# Changing a helical minibinder against a TCP domain-containing protein

The target is a TCP domain-containing protein, possibly a single domain of it, and the starting design is a 76-residue minibinder. Structures and outcomes alike come from comparing computer models of the interface, and none is measured.

Target sequence: MSQASKHVEWCLNKAKKEIEECKKLGKRQKHRGLLKSNPNLEEAKKHLAKAEHDFEGITKFKEIGFSDWSMSAGFYCIYHCFLAVAAKFGYESSNQTCTISLMRFLKETNKIQLDEKFI

Starting design: DDDDDDDDDFILFLLFFAMLIAYVRALLTDDDDESLLEIYILYAAARLSDNPRIREEAERIFRAFLRARREVKRQQ

A model of the two together, with the target as the first chain:
Amino acid sequence: MSQASKHVEWCLNKAKKEIEECKKLGKRQKHRGLLKSNPNLEEAKKHLAKAEHDFEGITKFKEIGFSDWSMSAGFYCIYHCFLAVAAKFGYESSNQTCTISLMRFLKETNKIQLDEKFI
Amino acid sequence: DDDDDDDDDFILFLLFFAMLIAYVRALLTDDDDESLLEIYILYAAARLSDNPRIREEAERIFRAFLRARREVKRQQ
Repeated sequence: MSQASKHVEWCLNKAKKEIEECKKLGKRQKHRGLLKSNPNLEEAKKHLAKAEHDFEGITKFKEIGFSDWSMSAGFYCIYHCFLAVAAKFGYESSNQTCTISLMRFLKETNKIQLDEKFI
Repeated sequence: DDDDDDDDDFILFLLFFAMLIAYVRALLTDDDDESLLEIYILYAAARLSDNPRIREEAERIFRAFLRARREVKRQQ
């Protein structure tokens, strides 16, 4: 079992346990892991739209002298791209490390062909 | 001179994100024609850099993108 596959499994279990704890305490359901659900193209497209918005920010922040914000916009662009991929394959992530491990897992299982530089 | 390299690095930076977005559009079976046009323009600009590292990096990531996109289209 690969390192990415083990971490994805850990992330799935983490989210399940945290949601069960919220239910027991009567709290709003929140988690810091990974949820498996049905593929959701509508949600994936919402994340892609956010990534496209962040992409425009890269040039806008640079133009007004906020180059460090251009780098932040680039980070959020990547993150939302990954969340779009996750949603296409039926995953919801609330944890950046879990998101990255999911991308590696999807690559290892030939669901995506992103070059390692993107991850 | 340093400003020229900064501009070329920024073009390479934009090329990276344009390719990622186009890949995700293709993966979602969305129309990626507009994204491809932008990528070709940015790639051409990066390939005109006087800095061979920028030209070589641009070509490497562009070819990786084309391979990934081709596989997505094959699976669809």

The binder's first helix lies along a largely hydrophobic face of the target's helices, running from the target's Lys62, past Phe55 and Ile78, to Leu41 and Lys88. Its second helix touches the target's Phe55. Its first and third helices both meet the target's terminal loop, around Ile112 to Phe118.

Each variant is compared with the reference, the best design so far, which is initially the starting design. Changed residues always belong to the binder, and the partners they touch belong to the target.

## 1. F10T + Y23L

In the first helix, Phe10 rests on the target's Ile58, Thr59 and Lys62, while Tyr23 lies against Ile112 and Leu114 and hydrogen-bonds to the Gln113 backbone. The pair is predicted to be very harmful. Thr10 keeps only Lys62, and Leu23 trades its old partners for Phe118. Removing two rings probably loosens two separate patches.

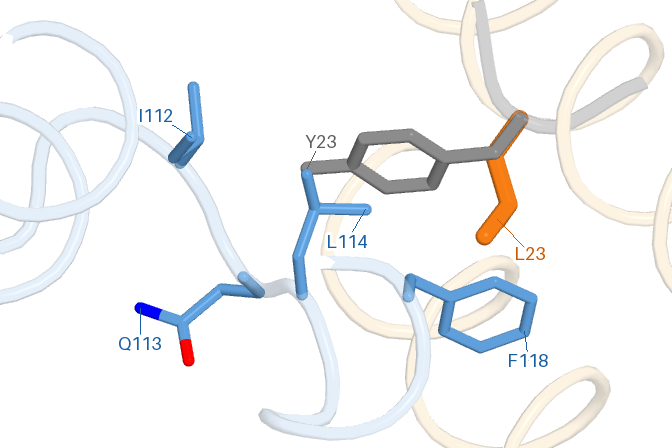
Y23L is shown with the target's Ile112, Gln113, Leu114 and Phe118, with the old side chain gray, the new one orange and target residues blue. In every panel, a dashed line is a polar contact in that particular model; the text goes by what most predictions agree on, which may be fewer bonds.

## 2. F16A + D30W + V72S

Phe16 contacts the target's Ile78 and Phe118, while Asp30, in a loop, grazes Leu48 and Val72 grazes Gln113. Predicted binding is sharply reduced. Ala16 retains only Phe118, and neither Trp30 nor Ser72 finds a steady partner. The binder's Met19, Leu20 and Tyr23 also lose contacts with the target's loop, which may explain the cost.

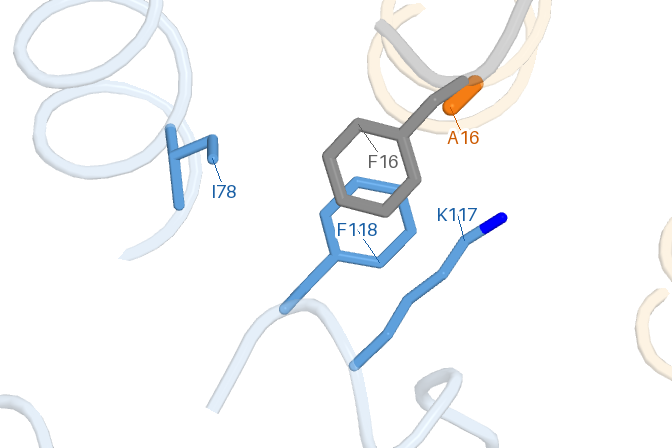
F16A is shown with the target's Ile78, Lys117 and Phe118.

## 3. A18L + Y23Q

Ala18 sits against the target's Phe55, and Tyr23 holds the Ile112 to Leu114 stretch. This variant is predicted to destabilize the complex greatly. Leu18 still meets Phe55, but the binder's Glu38 no longer does. Gln23 keeps Leu114 and hydrogen-bonds to the Asp115 backbone, possibly a poor exchange for a broad ring.

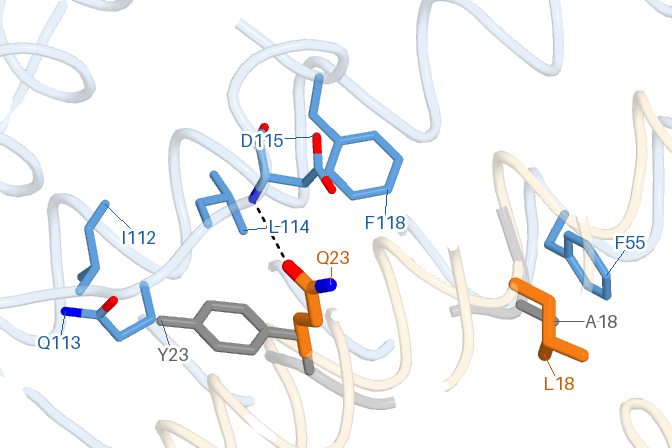
Y23Q and A18L are shown with the target's Phe55, Ile112, Gln113, Leu114 and Asp115.

## 4. L20E + A64T

Leu20 nestles among the target's Ile78, Cys81, Leu114 and Phe118, and Ala64, in the third helix, touches Asp115. The changes are predicted to be damaging. Glu20 keeps only Ile78, and Thr64 hardly reaches Asp115. A carboxylate is costly to shield from water, so it likely suits this greasy pocket poorly.

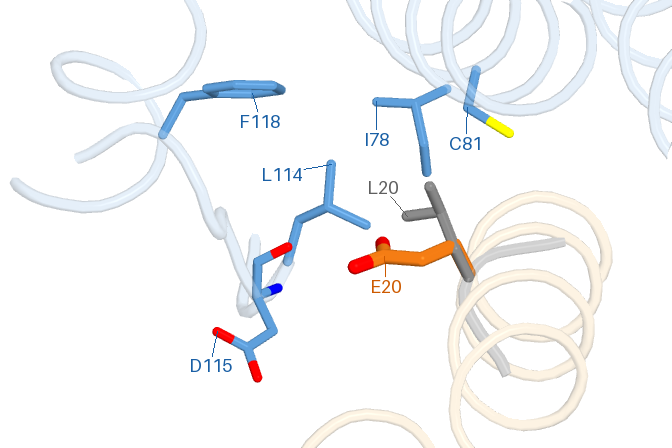
L20E is shown with the target's Ile78, Cys81, Leu114 and Phe118.

## 5. Y23M + A64E + A68T

All three residues face the target's loop: Tyr23 at Ile112 to Leu114, Ala64 at Asp115 and Ala68 at Gln113. A large drop in binding is predicted. Met23 shifts to Phe118, Glu64 has no steady partner, and Thr68 only brushes Gln113. The missing ring may matter, as may repulsion between Glu64 and the target's Asp115.

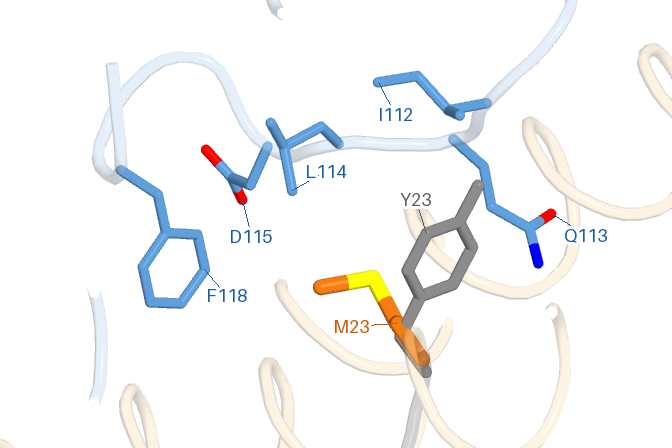
Y23M is shown with the target's Ile112, Gln113, Leu114 and Phe118.

## 6. F13I + I21D + L28W

These positions span the first helix. Phe13 touches the target's Ile58 and Met71; Ile21 touches Glu52, Phe55 and Cys77; and Leu28 touches Leu41, Ala44, Lys45, Leu48 and Lys88. The combination is predicted to be severely damaging. The model cannot place the binder reliably, so new contacts are unknown. An aspartate beside the target's Glu52 and a bulky tryptophan at position 28 are both plausible causes.

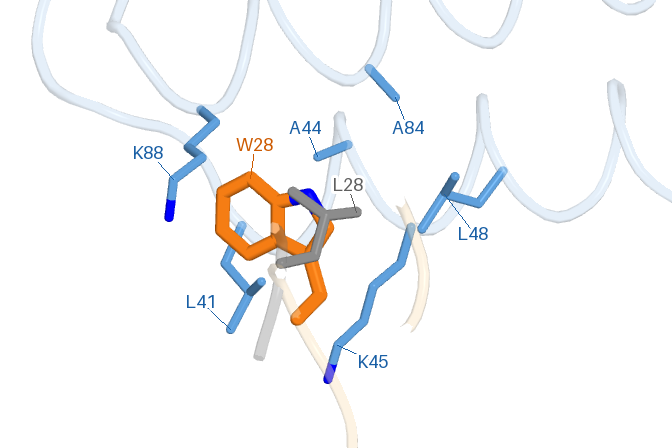
L28W is shown with the target's Leu41, Ala44, Lys45, Leu48 and Lys88.

## 7. L14F + L27F

Leu14 lies on the target's Ile58 and Thr59. Leu27 meets Val85 and Lys88, and its backbone hydrogen-bonds to that lysine. The two phenylalanines are predicted to be very harmful. Phe14 adds Lys62, and Phe27 adds Phe89 and Ile112, yet the binder's Phe10, Ala18 and Met19 each lose a contact. The larger rings may shift how the helix sits.

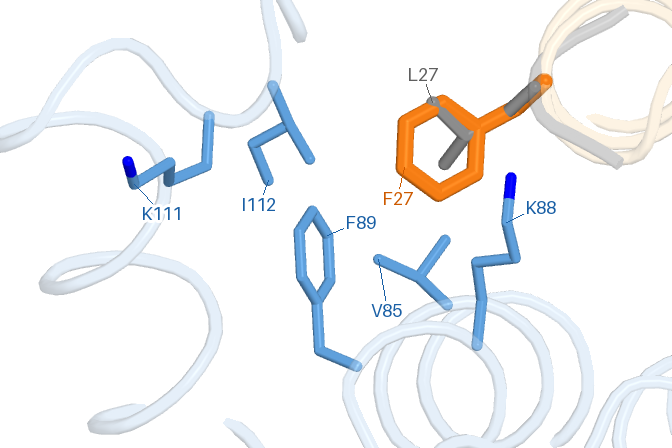
L27F is shown with the target's Val85, Lys88, Phe89 and Ile112.

## 8. F17I + R60H

Phe17 occupies a site formed by the target's Phe55, Ile58, Gly74, Cys77 and Ile78, while Arg60, in the third helix, skims Lys117. This pair is predicted to stabilize the complex and becomes the reference.

Ile17 keeps all five partners, and His60 rests on Lys117 and hydrogen-bonds to Asp115. The binder's Phe13, Leu20 and Ile61 newly reach the target's Gly74, Phe82 and Phe118, respectively. A smaller residue at 17 may let the helix settle closer, and losing Arg60 may ease repulsion from Lys117. Their contributions cannot be separated.

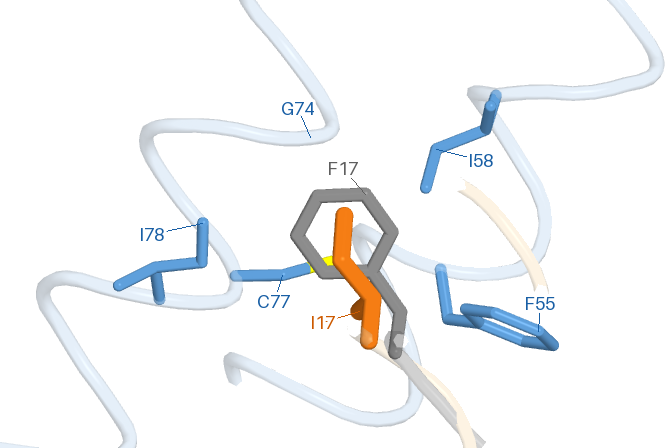
F17I is shown with the target's Phe55, Ile58, Gly74, Cys77 and Ile78.

## 9. V24F + I61S

Val24 fits against the target's Leu48, Cys81 and Val85, and Ile61 touches Phe118. Predicted binding is greatly reduced. Phe24 leaves Leu48 and reaches Phe82 and Leu114, while the binder's Leu20 loses Phe82, suggesting competition for space. Ser61 gives up Phe118, which may add to the cost.

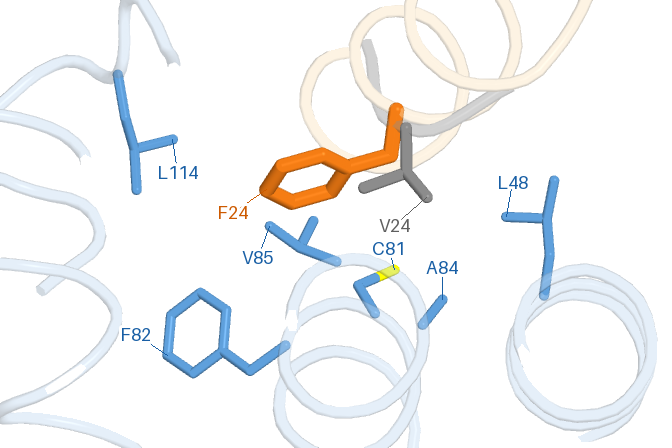
V24F is shown with the target's Leu48, Cys81, Phe82, Val85 and Leu114.

## 10. F16Y + Q75P

Phe16 lies against the target's Ile78 and Phe118, and Gln75, near the binder's end, brushes Gln113. Together the changes are predicted to destabilize the complex strongly. Tyr16 keeps both partners and hydrogen-bonds to the Phe118 backbone, but the binder's Met19 and Leu20 lose Phe118. Pro75 has no steady contact. The hydroxyl may reposition the target's loop, or proline may fray the binder's helix.

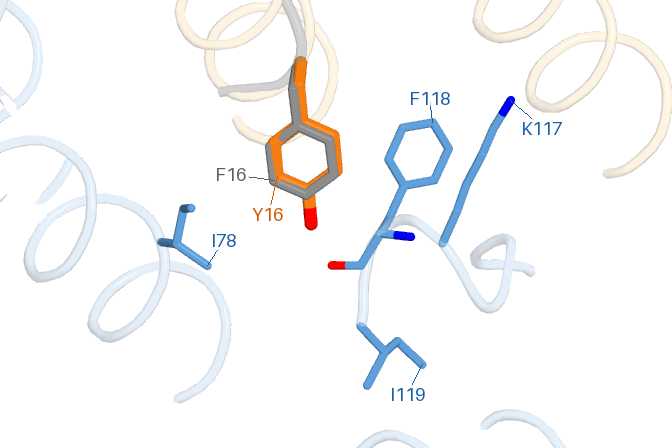
F16Y is shown with the target's Ile78, Lys117, Phe118 and Ile119.

## 11. F16K + Y23F

Phe16 touches the target's Ile78 and Phe118. In this reference, Tyr23 meets Leu114 and hydrogen-bonds to the Gln113 backbone. The variant is predicted to be tolerated, with no clear gain, so the reference stays.

Lys16 keeps Phe118 and hydrogen-bonds to the Lys117 backbone, while Phe23 covers Ile112 and Leu114. This suggests that the ring at 23 matters more than its hydroxyl, and that a long, flexible chain can replace the ring at 16.

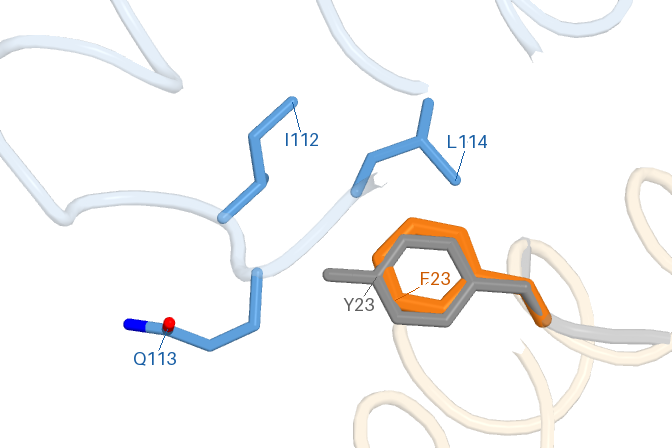
Y23F is shown with the target's Ile112, Gln113 and Leu114.

## 12. F16I + L28V + A68L

Phe16 contacts the target's Ile78 and Phe118, Leu28 spans Leu41, Ala44, Lys45, Leu48 and Lys88, and Ala68 meets Gln113. These changes are predicted to be highly damaging. Ile16 keeps only Phe118 and Val28 only Ala44 and Lys45, while Leu68 stays on Gln113. Valine is probably too short for this site, and two added beta-branched residues may also weaken the helix.

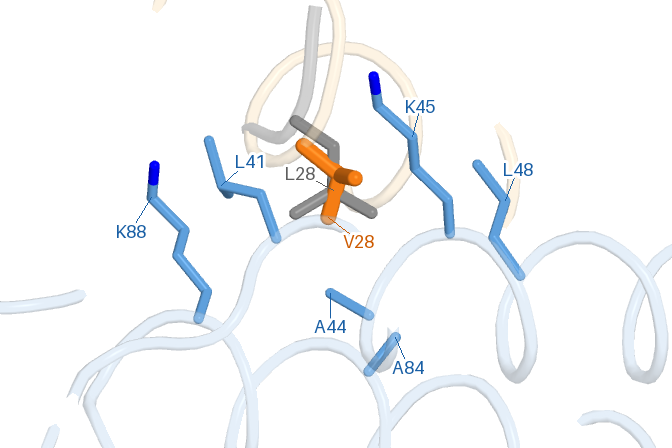
L28V is shown with the target's Leu41, Ala44, Lys45, Leu48 and Lys88.

## 13. L14K + Q75R

Leu14 now touches the target's Phe55, Ile58 and Thr59, and Gln75 grazes Gln113. Predicted binding is essentially unchanged, and neither change is kept. Lys14 lays its hydrocarbon stem on Phe55 and Ile58 and hydrogen-bonds to Thr59, apparently standing in for leucine. Arg75 hydrogen-bonds to the target's Asn110 without evident net benefit.

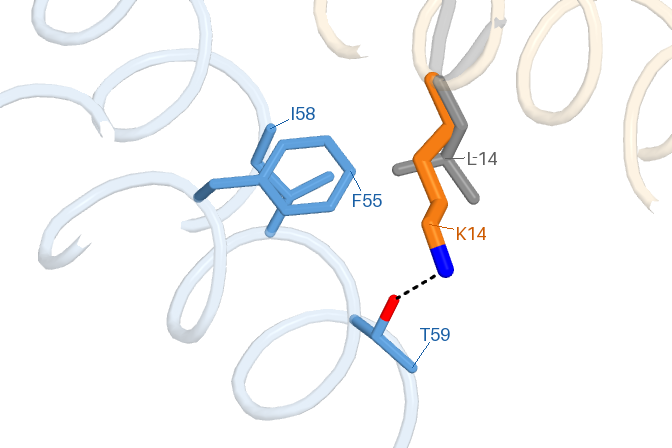
L14K is shown with the target's Phe55, Ile58 and Thr59.

## 14. D5A + I21L + V24T

Asp5 has no steady partner, Ile21 meets the target's Glu52 and Phe55, and Val24 meets Leu48, Cys81 and Val85. The trio is predicted to be harmless but no better, so the reference stands. Ala5 remains free, Leu21 adds Ala51 and Cys81, and Thr24 loses only Val85. Near-matches in size probably preserve the fit.

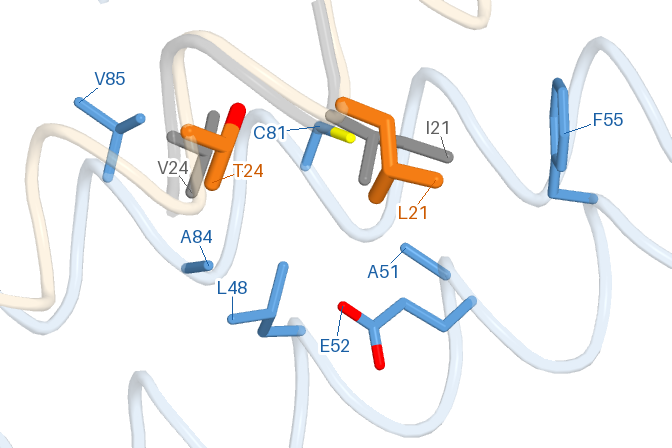
I21L and V24T are shown with the target's Leu48, Ala51, Glu52, Phe55, Cys81 and Val85.

## 15. F65Q + E71M

In the third helix, Phe65 only skims the target's Phe118, and Glu71 rests on Gln113. The prediction is for a steep reduction in binding. Gln65 contacts Asp115 and Phe118 and hydrogen-bonds to the Asp115 backbone, while Met71 stays on Gln113. However, the binder's Met19 loses Phe118, and Leu20 loses Phe82 and Leu114. Phe65 may help hold the binder's helices in position.

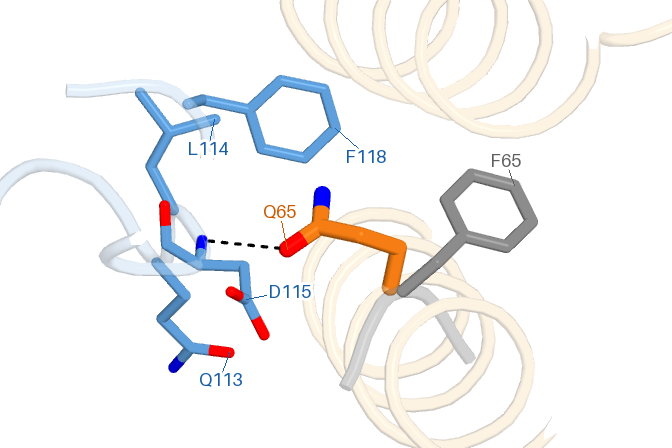
F65Q is shown with the target's Gln113, Leu114, Asp115 and Phe118.

## 16. M19Y + L20S + I21F

Met19 touches the target's Phe118; Leu20 sits among Ile78, Cys81, Phe82, Leu114 and Phe118; and Ile21 meets Glu52 and Phe55. This set is predicted to be very harmful. Tyr19 adds Leu114, and Phe21 leaves Phe55 for Leu48, Ala51 and Cys81 while keeping Glu52. Ser20 scarcely reaches its pocket, and that vacancy is a likely contributor.

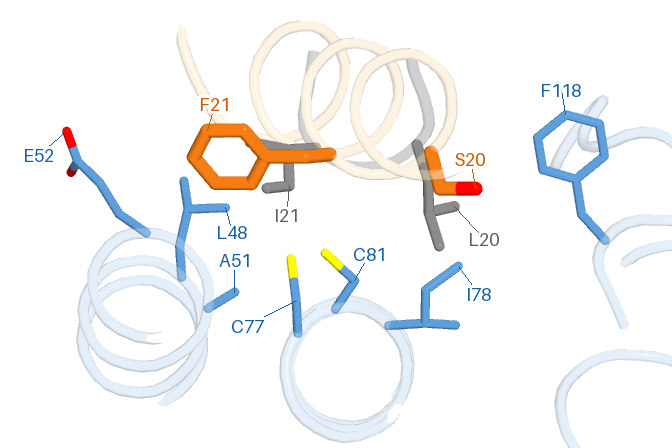
I21F and L20S are shown with the target's Leu48, Ala51, Glu52, Ile78, Cys81 and Phe118.

## 17. I17R + L20W + E38R

Ile17 contacts the target's Phe55, Ile58, Gly74, Cys77 and Ile78. Leu20 fills the neighboring pocket between Ile78 and Phe118, and Glu38, in the second helix, touches Phe55. Predicted binding is improved, and this variant becomes the reference.

Arg17 lies along Phe55, Ile58, Cys77 and Ile78 and hydrogen-bonds to the Gly74 backbone. Trp20 contacts Ile78, Cys81, Phe82 and Leu114 and hydrogen-bonds to the Phe118 backbone. Both seem to combine nonpolar packing with a satisfied polar group. Arg38 keeps Phe55 and forms a salt bridge with Glu52, replacing a like charge with an opposite one. No single change can be given the credit.

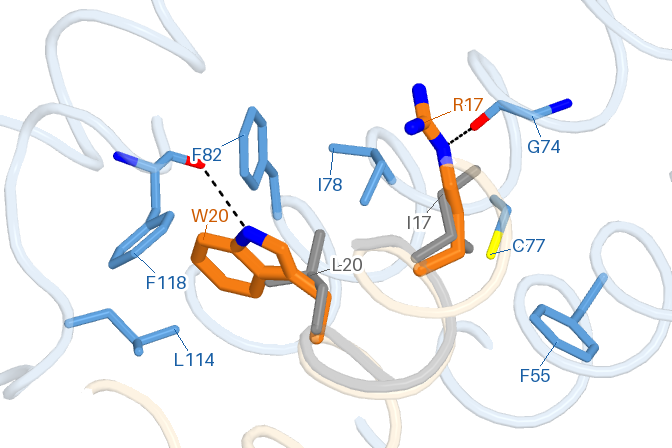
L20W and I17R are shown with the target's Phe55, Gly74, Cys77, Ile78, Phe82, Leu114 and Phe118.

## 18. W20L + H60E

Trp20 holds the pocket and its hydrogen bond to the target's Phe118 backbone, while His60 now only grazes Phe118. The pair is predicted to be tolerated without advantage, and the reference stays. Leu20 keeps Ile78, Cys81, Phe82 and Leu114 but lacks the hydrogen bond, and Glu60 forms a salt bridge with Lys117. Either tryptophan adds little over leucine, or the new bridge offsets its loss.

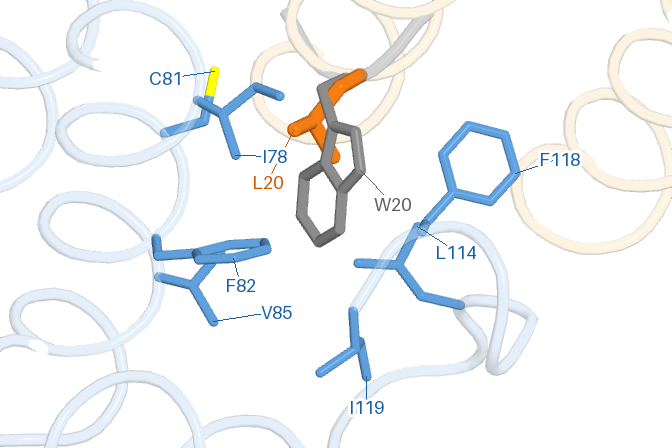
W20L is shown with the target's Ile78, Cys81, Phe82, Leu114 and Phe118.

## 19. L14I + L27F + H60D

Leu14 touches the target's Phe55, Ile58 and Thr59, Leu27 meets Val85 and Lys88, and His60 skims Phe118. The changes are predicted to destabilize the complex. Ile14 keeps only Phe55, and Asp60 hardly reaches Lys117. Phe27 again adds Phe89 and Ile112, while the binder's Tyr23 loses Ile112. Poorer coverage at 14 or crowding at 27 could be responsible.

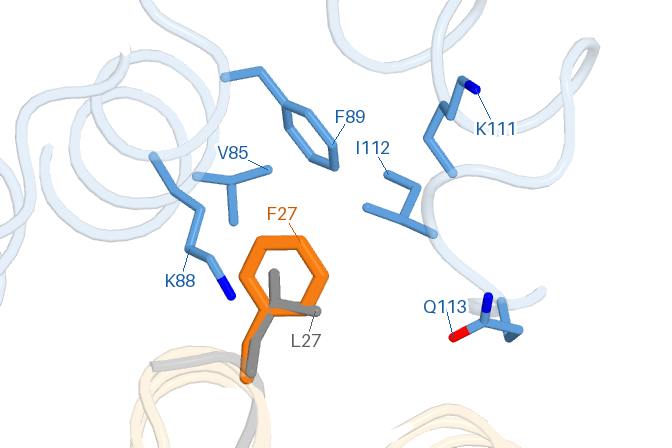
L27F is shown with the target's Val85, Lys88, Phe89 and Ile112.

## The best design

Variant 17 is the best overall. It carries F17R + L20W + E38R + R60H relative to the start, has a confidently modelled interface and is predicted to bind far better than the starting design.

Final design: DDDDDDDDDFILFLLFRAMWIAYVRALLTDDDDESLLRIYILYAAARLSDNPRIREEAEHIFRAFLRARREVKRQQ

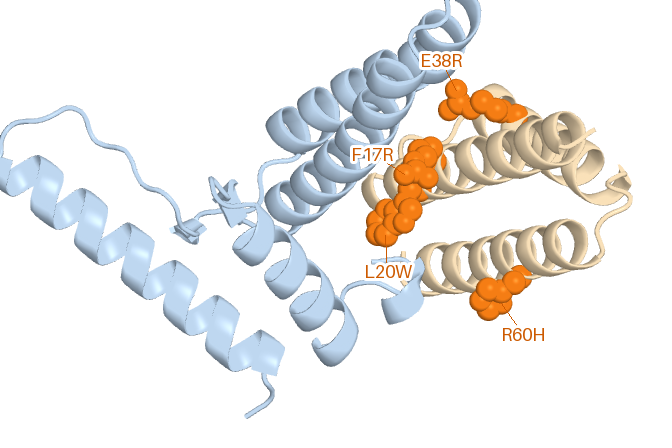
The whole final complex is shown with the target pale blue, the binder pale orange and side chains that differ from the start as orange spheres.

## What this target wants

Every variant combines changes, so preferences at single positions are inferences. The predictions favor a long, mostly hydrophobic helix with a large nonpolar residue, leucine or tryptophan, at binder position 20, facing the target's Ile78, Cys81, Phe82 and Leu114. They also favor an aromatic ring at 23 against the target's loop.

Binder position 17 accepts isoleucine or arginine, and positions 14 and 16 accept lysine in place of leucine and phenylalanine. Charged side chains therefore seem usable where their stems can pack and their tips can hydrogen-bond. Arginine at binder positions 25 and 38 complements the target's Glu52.

Elsewhere, the predictions favor preserving size: isoleucine or leucine at 21, valine or threonine at 24, leucine at 27 and 28, and phenylalanine at 10, 13 and 65. They argue against small polar or acidic residues at 20, loss of the ring at 23, and bulky rings at 14, 21, 24, 27 or 28. An added contact is a poor guide when neighboring residues lose theirs.